The binder covers a surface of helices, strands and adjoining loops on a polymerase beta nucleotidyltransferase domain-containing protein from Bacillales. Aromatic side chains line one helix, while aspartates cluster around the nearby strands. The binder is an antibody Fv, and residues are numbered sequentially along each chain. All structures and effects on binding are a prediction model's estimates, presumably sensible but not measured.

Target sequence: MEENRERILMALKGIITDTLHDTDAKVYLFGSWAREEEKQSSDIDIAVESNSRISSSKWFELHDIIEESTIPYRVDIVNLEHASSALIKNVKKEGILWSGFGND

Starting design: VH: QVQLVESGGGLVKPGGSLRLSCAASGFTFSSYSMNWVRQAPGKGLEWVGRIRPKKLLYTTDHAAPVKGRFAISRDDSENTLYLQMNSLKTEDTAVYYCTTMPDFSLVITTSILDVWGQGTMVTVSS VL: DIQMTQSPSSLSASVGDRVTITCRAGQSVELYLNWYQQKPGKAPKLLIYAASRLQSGVPSRFSGSGSGTDFTLTISSLQREDFATYYCQQGYSLSSFGGGTKVEIK

Predicted structure:
Amino acid sequence: MEENRERILMALKGIITDTLHDTDAKVYLFGSWAREEEKQSSDIDIAVESNSRISSSKWFELHDIIEESTIPYRVDIVNLEHASSALIKNVKKEGILWSGFGND
Amino acid sequence: QVQLVESGGGLVKPGGSLRLSCAASGFTFSSYSMNWVRQAPGKGLEWVGRIRPKKLLYTTDHAAPVKGRFAISRDDSENTLYLQMNSLKTEDTAVYYCTTMPDFSLVITTSILDVWGQGTMVTVSS
Amino acid sequence: DIQMTQSPSSLSASVGDRVTITCRAGQSVELYLNWYQQKPGKAPKLLIYAASRLQSGVPSRFSGSGSGTDFTLTISSLQREDFATYYCQQGYSLSSFGGGTKVEIK
Repeated sequence: MEENRERILMALKGIITDTLHDTDAKVYLFGSWAREEEKQSSDIDIAVESNSRISSSKWFELHDIIEESTIPYRVDIVNLEHASSALIKNVKKEGILWSGFGND
Repeated sequence: QVQLVESGGGLVKPGGSLRLSCAASGFTFSSYSMNWVRQAPGKGLEWVGRIRPKKLLYTTDHAAPVKGRFAISRDDSENTLYLQMNSLKTEDTAVYYCTTMPDFSLVITTSILDVWGQGTMVTVSS
Repeated sequence: DIQMTQSPSSLSASVGDRVTITCRAGQSVELYLNWYQQKPGKAPKLLIYAASRLQSGVPSRFSGSGSGTDFTLTISSLQREDFATYYCQQGYSLSSFGGGTKVEIK
């Protein structure tokens, strides 16, 4: 049918939550994959919100792990620290929370 | 192959306006932030500003010397970046480059400038 | 705007020399520091990103080091094609470039 979207999303979720486990980050899946409207060329859009600034070394570590992974889609990681209030509101309202304070 | 081509430069008087274009090809233009960088003759590089992709609501940032006078926009259907320059001053005389970092998963955390156009010259003179 | 100070502004060197260029940020930019090479009449070329990561296609004689406020670009054995102007650039807060270092043949 499709590639196993649940297997792909579970693998990506594992990479991101493991890499960011020692931060206060909340991690959301958003965009077409969150709406189940993804096409073969669709990027997987991930948003990260954190009260504390996530270090540059952590961001580049995450980039490396995703690049070395077998995930067959381009992954876009958005740091909500730099996002407009409108985007932040939309992600929190319609995104799928993967990781955060007291949430799974 | 990834390519950026600037156009629209020319001679303009102080107080005038000019619109620069940057045509993009060879990558998914709509997925990436785009930057403008300028270089006055015989001088160093100066970052002018950037525009983020649609998923980040096309938000823009500008360097202090151009804020309020320059506006950055994009047309993803035409794979084109724009720089609208108003209230031009002689110190705006420079080669203007468009530049981006395609194929990088950290969409908004850095301004890494990998692919550059050839530049277009803007001369602001009486 | 974070002020970026490059040193020296120019230098003369011979083929085979080890060249070191420094860049100091007015406040910590963590690892958000990039290095560019520019030859006359050409657009800049990315050499190093994230302080020490070599861009694809850049010769291994180029290396970068540092974090926070103090950064160094090193050319271990200068080649004829390396005579150019070099710029550091921070991407931590908006963006800004250093003033450049012109490397000339002597």

Each mutant is built on and compared with the incumbent, the best design so far. Heavy-chain p.Ser31Asn, in CDR-H1, leaves predicted affinity about the same. Serine hydrogen-bonds to target Asp43, whereas asparagine only grazes target Asp43 and Arg74. Heavy-chain Tyr32 also loses its hydrogen bond to that arginine. The starting design remains the incumbent.

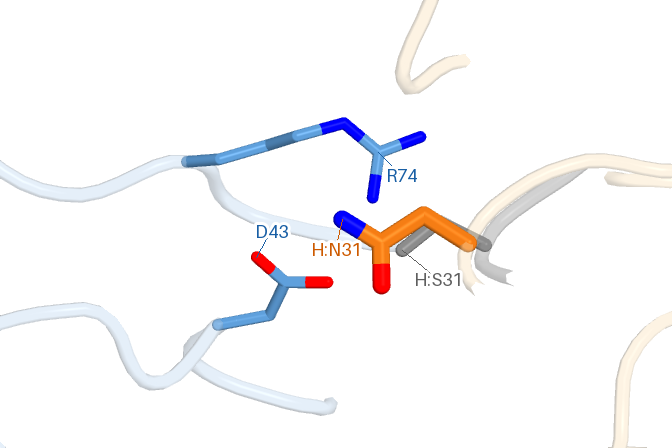
Heavy-chain p.Ser31Asn near target Asp43 and Arg74, with the old side chain gray, the new one orange and target residues blue. Each close-up shows one of several predicted models, with close polar atoms joined by dashes; the discussion ignores those that don't recur across predictions.

Heavy-chain p.Ile108Leu, in CDR-H3, has little effect on predicted binding. Isoleucine rests against target Val78 and Asn79, while leucine meets target Trp59 instead. One packing contact seems to compensate for the other, and the substitution is not kept.

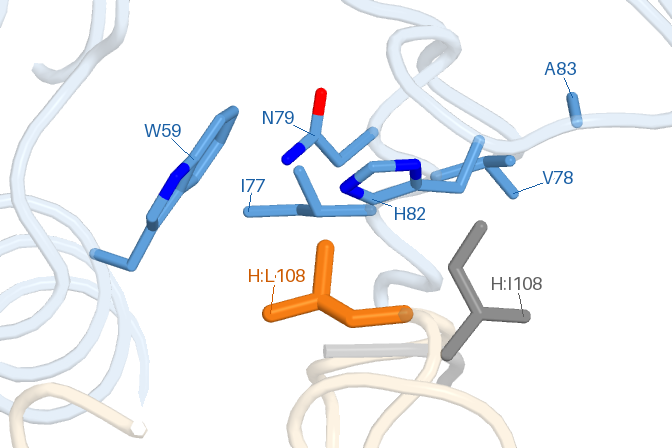
Heavy-chain p.Ile108Leu with target Trp59, Val78 and Asn79.

With heavy-chain p.Ser31Arg and p.Lys55Ile together, predicted affinity is essentially unchanged. The arginine forms a salt bridge with target Asp43 and a hydrogen bond to the backbone of target Ser41, but approaches the like-charged target Arg74. In CDR-H2, removing the lysine sacrifices salt bridges to target Asp43, Asp45 and Asp76, and isoleucine lies against target Phe30 and Asp45. The incumbent stays.

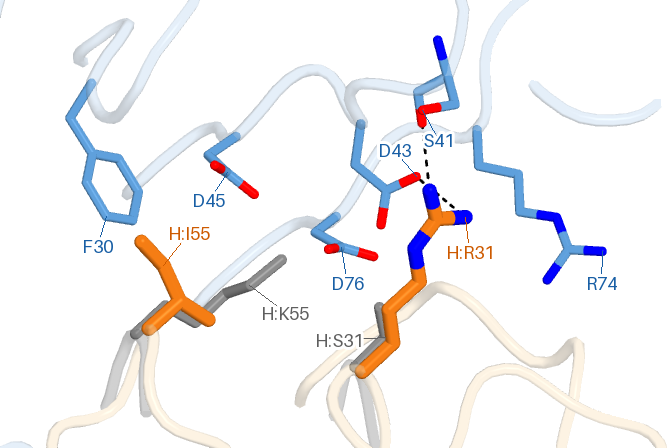
Heavy-chain p.Ser31Arg and p.Lys55Ile with target Phe30, Ser41, Asp43, Asp45 and Arg74.

Pairing heavy-chain p.Ser31Gln with p.Lys55Leu is predicted to be neutral. Glutamine preserves the hydrogen bond to target Asp43, and leucine nestles against target Phe30, Asp76 and Val78. Packing, along with removal of a positive charge near target Arg74, may offset the lost salt bridges. Neither substitution is retained.

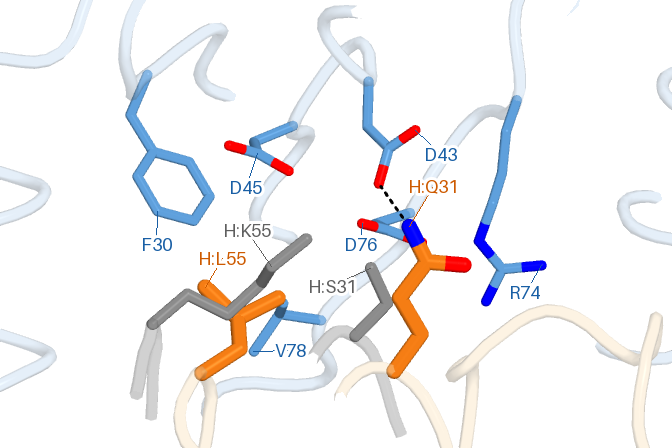
Heavy-chain p.Ser31Gln and p.Lys55Leu with target Phe30, Asp43, Asp76 and Val78.

Heavy-chain p.Ser105Val, in CDR-H3, hardly moves predicted affinity. Serine hydrogen-bonds to target His63 and pairs its backbone with that of target Ile77. Valine instead packs against target His63, Ile66 and Glu67, an apparently even trade that leaves the incumbent in place.

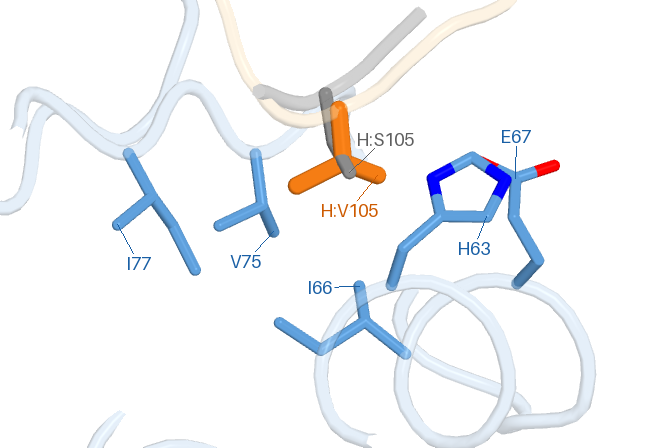
Heavy-chain p.Ser105Val with target His63, Ile66, Glu67 and Ile77.

For heavy-chain p.Lys55Arg, predicted binding is much as before. Arginine retains the salt bridges to target Asp45 and Asp76, loses the one to Asp43, and still sits near the positive target Arg74. The larger cation offers no evident advantage and is not adopted.

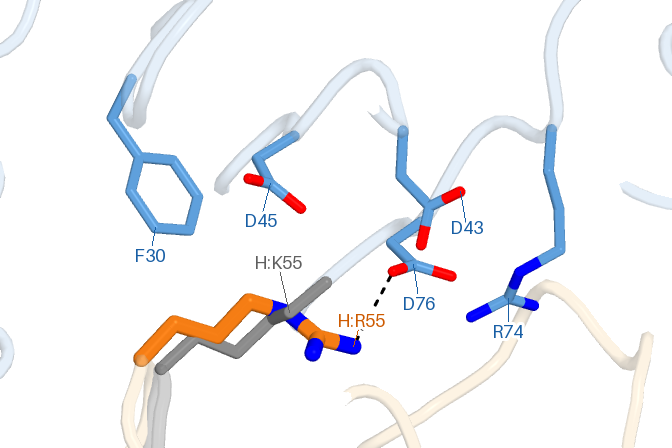
Heavy-chain p.Lys55Arg with target Asp43, Asp45, Arg74 and Asp76.

The mutant combining heavy-chain p.Phe104Leu and light-chain p.Tyr32Arg is predicted to weaken binding greatly. In the incumbent, the CDR-H3 phenylalanine contacts target Phe60 and His63, and the CDR-L1 tyrosine contacts target Ser56 and Phe60. The mutant cannot be placed reliably on the target, so its contacts are unknown. Stripping aromatic rings from around target Phe60 is a plausible cause, though neither substitution can be blamed alone. Both are discarded.

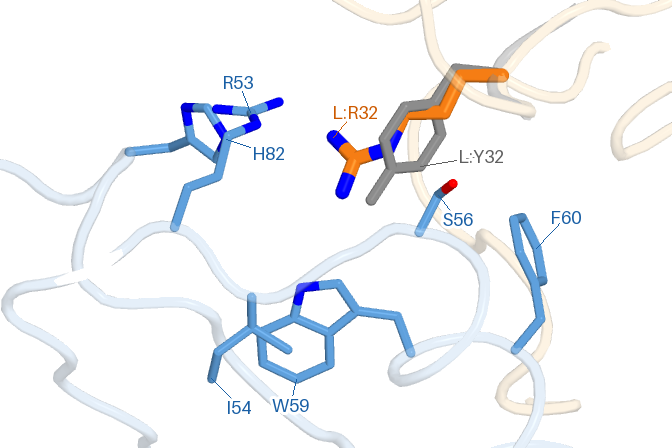
Light-chain p.Tyr32Arg, with the mutant laid onto the earlier design's pose, near target Ser56, Trp59 and Phe60.

Light-chain p.Tyr92Asp, in CDR-L3, is predicted to strengthen binding greatly. Tyrosine leans on target Arg53 and hydrogen-bonds to it, whereas aspartate forms a salt bridge with it. A negative charge probably complements this loop arginine better than a neutral ring does. This mutant becomes the incumbent.

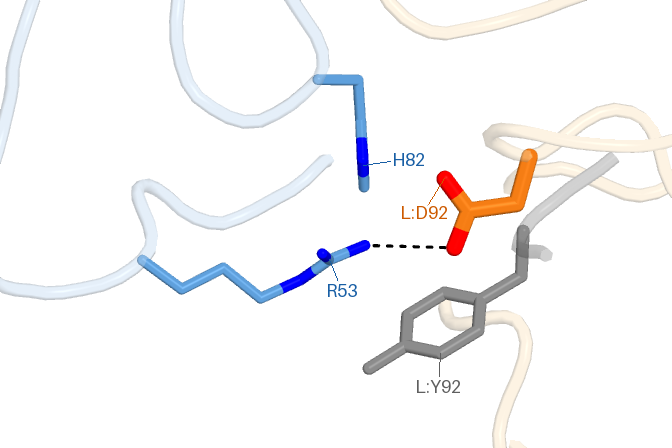
Light-chain p.Tyr92Asp with target Arg53 and His82.

When heavy-chain p.Ser105Arg and light-chain p.Arg53Tyr are added, predicted affinity is far lower. The serine only skims the target in the current incumbent, while its replacement hydrogen-bonds to the backbones of target Ile66, Ser69 and Ile71. In CDR-L2, tyrosine keeps contact with target Phe60 but reduces the salt bridge with target Asp64 to a hydrogen bond. Heavy-chain Phe104 also leaves target Phe60. Such losses may outweigh the new bonds, but the substitutions' effects cannot be separated, and neither is kept.

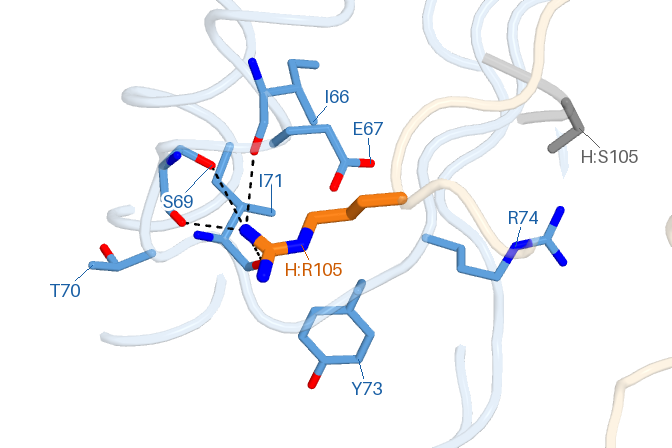
Heavy-chain p.Ser105Arg, with the old binder laid onto the new pose, near target Ile66, Glu67, Ser69 and Ile71.

Heavy-chain p.Thr110Ala with light-chain p.Leu31Phe is predicted to weaken binding. Neither threonine nor alanine at the CDR-H3 position touches the target consistently. In CDR-L1, phenylalanine retains leucine's packing and backbone hydrogen bond with target Ser56 but loses contact with target Ser57. Either a poorer fit there or an indirect effect on CDR-H3 could be responsible. The pair is dropped.

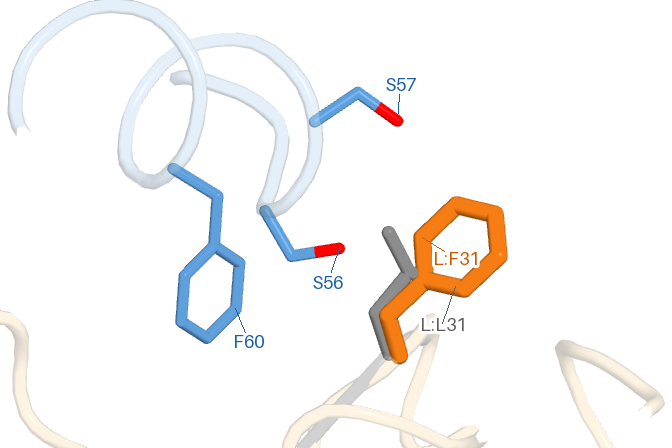
Light-chain p.Leu31Phe with target Ser56, Ser57 and Phe60.

Heavy-chain p.Ile108Val makes no appreciable difference to predicted affinity. Isoleucine spans target Ile77, Val78 and Asn79, while the shorter valine reaches only Val78. The extra reach seems to matter little in this pose, and the incumbent stands.

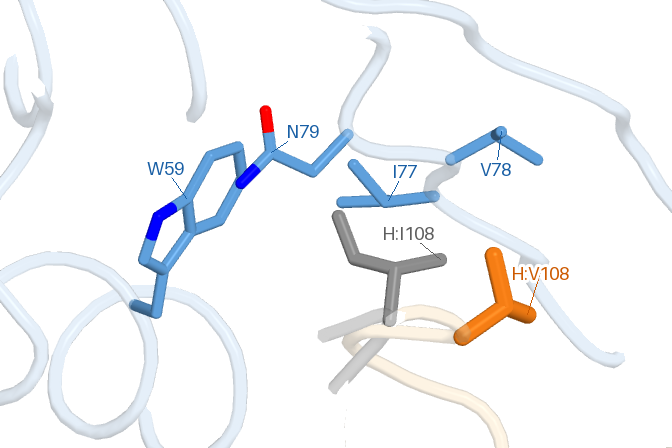
Heavy-chain p.Ile108Val with target Ile77, Val78 and Asn79.

With heavy-chain p.Val107Met and p.Leu113Lys, both in CDR-H3, predicted affinity is higher. Valine merely brushes target Trp59 and Phe60, whereas the longer, flexible methionine settles against target Asp76 and Val78. Heavy-chain position 113 has no stable target contact before or after. The pose shifts: heavy-chain Phe104 and Leu106 leave target His63 and gain backbone hydrogen bonds to target Trp59 and Asn79, respectively. The benefit may come from this reseating of the loop and cannot be assigned to either substitution alone. Both pass into the new incumbent.

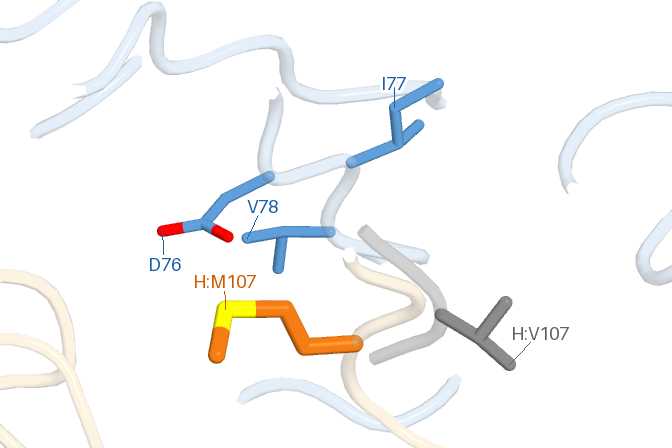
Heavy-chain p.Val107Met, with the old binder laid onto the new pose, near target Asp76, Ile77 and Val78.

Heavy-chain p.Leu106Phe leaves predicted binding roughly level. Phenylalanine keeps leucine's packing against target Val78 and Ala83 and its backbone pairing with target Asn79, but loses contact with target His82. The ring appears to be tolerated without benefit and is not carried forward.

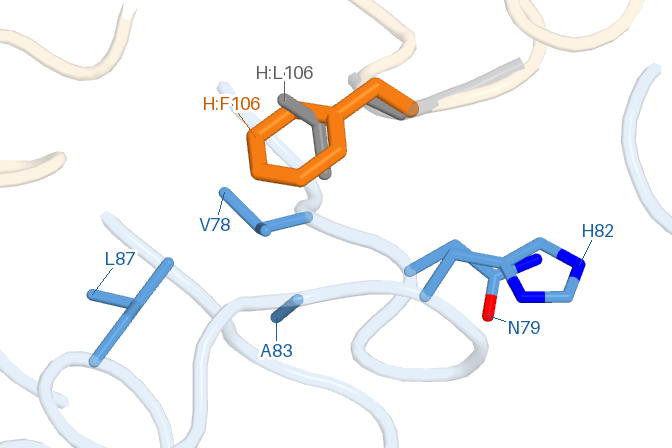
Heavy-chain p.Leu106Phe with target Val78, Asn79, His82 and Ala83.

Together, heavy-chain p.Leu57His and light-chain p.Tyr32His lower predicted affinity. The CDR-H2 histidine still touches target Ala86 and Leu87, but puts a more polar group on that nonpolar patch. The light-chain histidine keeps tyrosine's contact with target Phe60 and loses those with target Ser56 and Trp59. Heavy-chain Phe104 also loses its backbone hydrogen bond to target Trp59. Either substitution could contribute, and both are set aside.

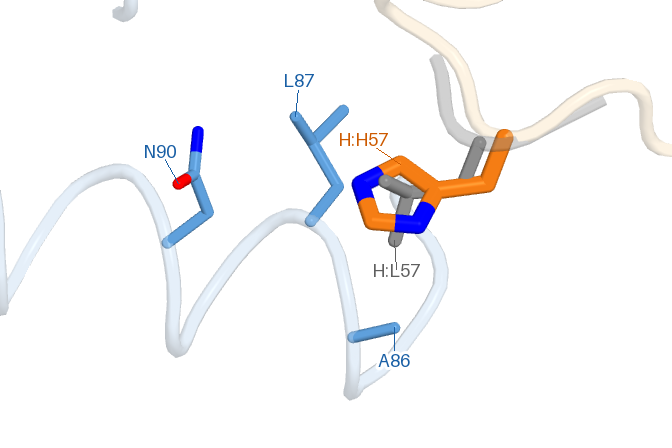
Heavy-chain p.Leu57His with target Ala86, Leu87 and Asn90.

Light-chain p.Ala50Val, in CDR-L2, is predicted to weaken binding. Both side chains touch target Phe60, but with valine present, light-chain Leu31 loses contact with that ring and light-chain Tyr49 with target His63. Heavy-chain Ile108 moves from target Leu62 to Phe60. The added bulk probably disturbs the packing of its neighbours, and alanine stays.

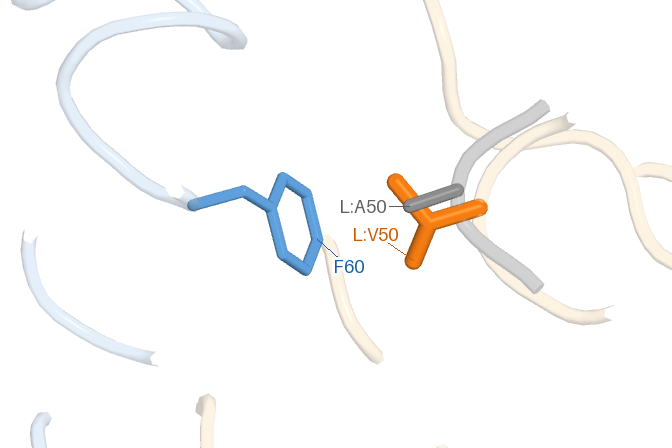
Light-chain p.Ala50Val with target Phe60.

The best design overall carries light-chain p.Tyr92Asp with heavy-chain p.Val107Met and p.Leu113Lys. Its predicted affinity is far higher than the starting design's, and its interface is modelled with confidence.

Final design: VH: QVQLVESGGGLVKPGGSLRLSCAASGFTFSSYSMNWVRQAPGKGLEWVGRIRPKKLLYTTDHAAPVKGRFAISRDDSENTLYLQMNSLKTEDTAVYYCTTMPDFSLMITTSIKDVWGQGTMVTVSS VL: DIQMTQSPSSLSASVGDRVTITCRAGQSVELYLNWYQQKPGKAPKLLIYAASRLQSGVPSRFSGSGSGTDFTLTISSLQREDFATYYCQQGDSLSSFGGGTKVEIK

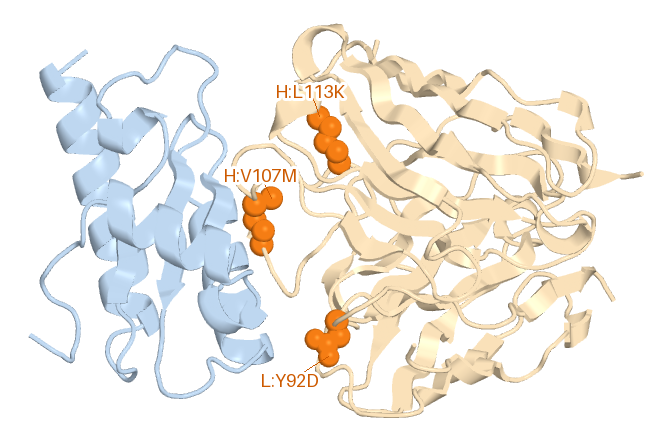
The whole final complex, with the target pale blue, the binder pale orange and side chains that differ from the start as orange spheres.

Against this target, the predictions favor close packing around target Phe60: aromatic rings at heavy-chain 104 and light-chain 32, leucine at light-chain 31 and a small side chain at light-chain 50. They also favor retaining light-chain Arg53 opposite target Asp64, and nonpolar heavy-chain Leu57 against target Ala86 and Leu87. Of these preferences, only light-chain 50 rests on a single substitution; the others are inferred from pairs.

The clearest individual gain comes from aspartate at light-chain 92. Its salt bridge to target Arg53 is not among the final pose's contacts, however, so its role there is uncertain. In CDR-H3, the predictions favor heavy-chain Met107 and Lys113 together, with hydrophobic side chains at heavy-chain 106 to 108 and the loop's backbone paired with target Val75, Ile77 and Asn79. Heavy-chain 31 and 55, facing the aspartate cluster, accept varied side chains without predicted gain. The changes to avoid are extra bulk or lost aromatic packing around target Phe60, even when they come with new hydrogen bonds elsewhere.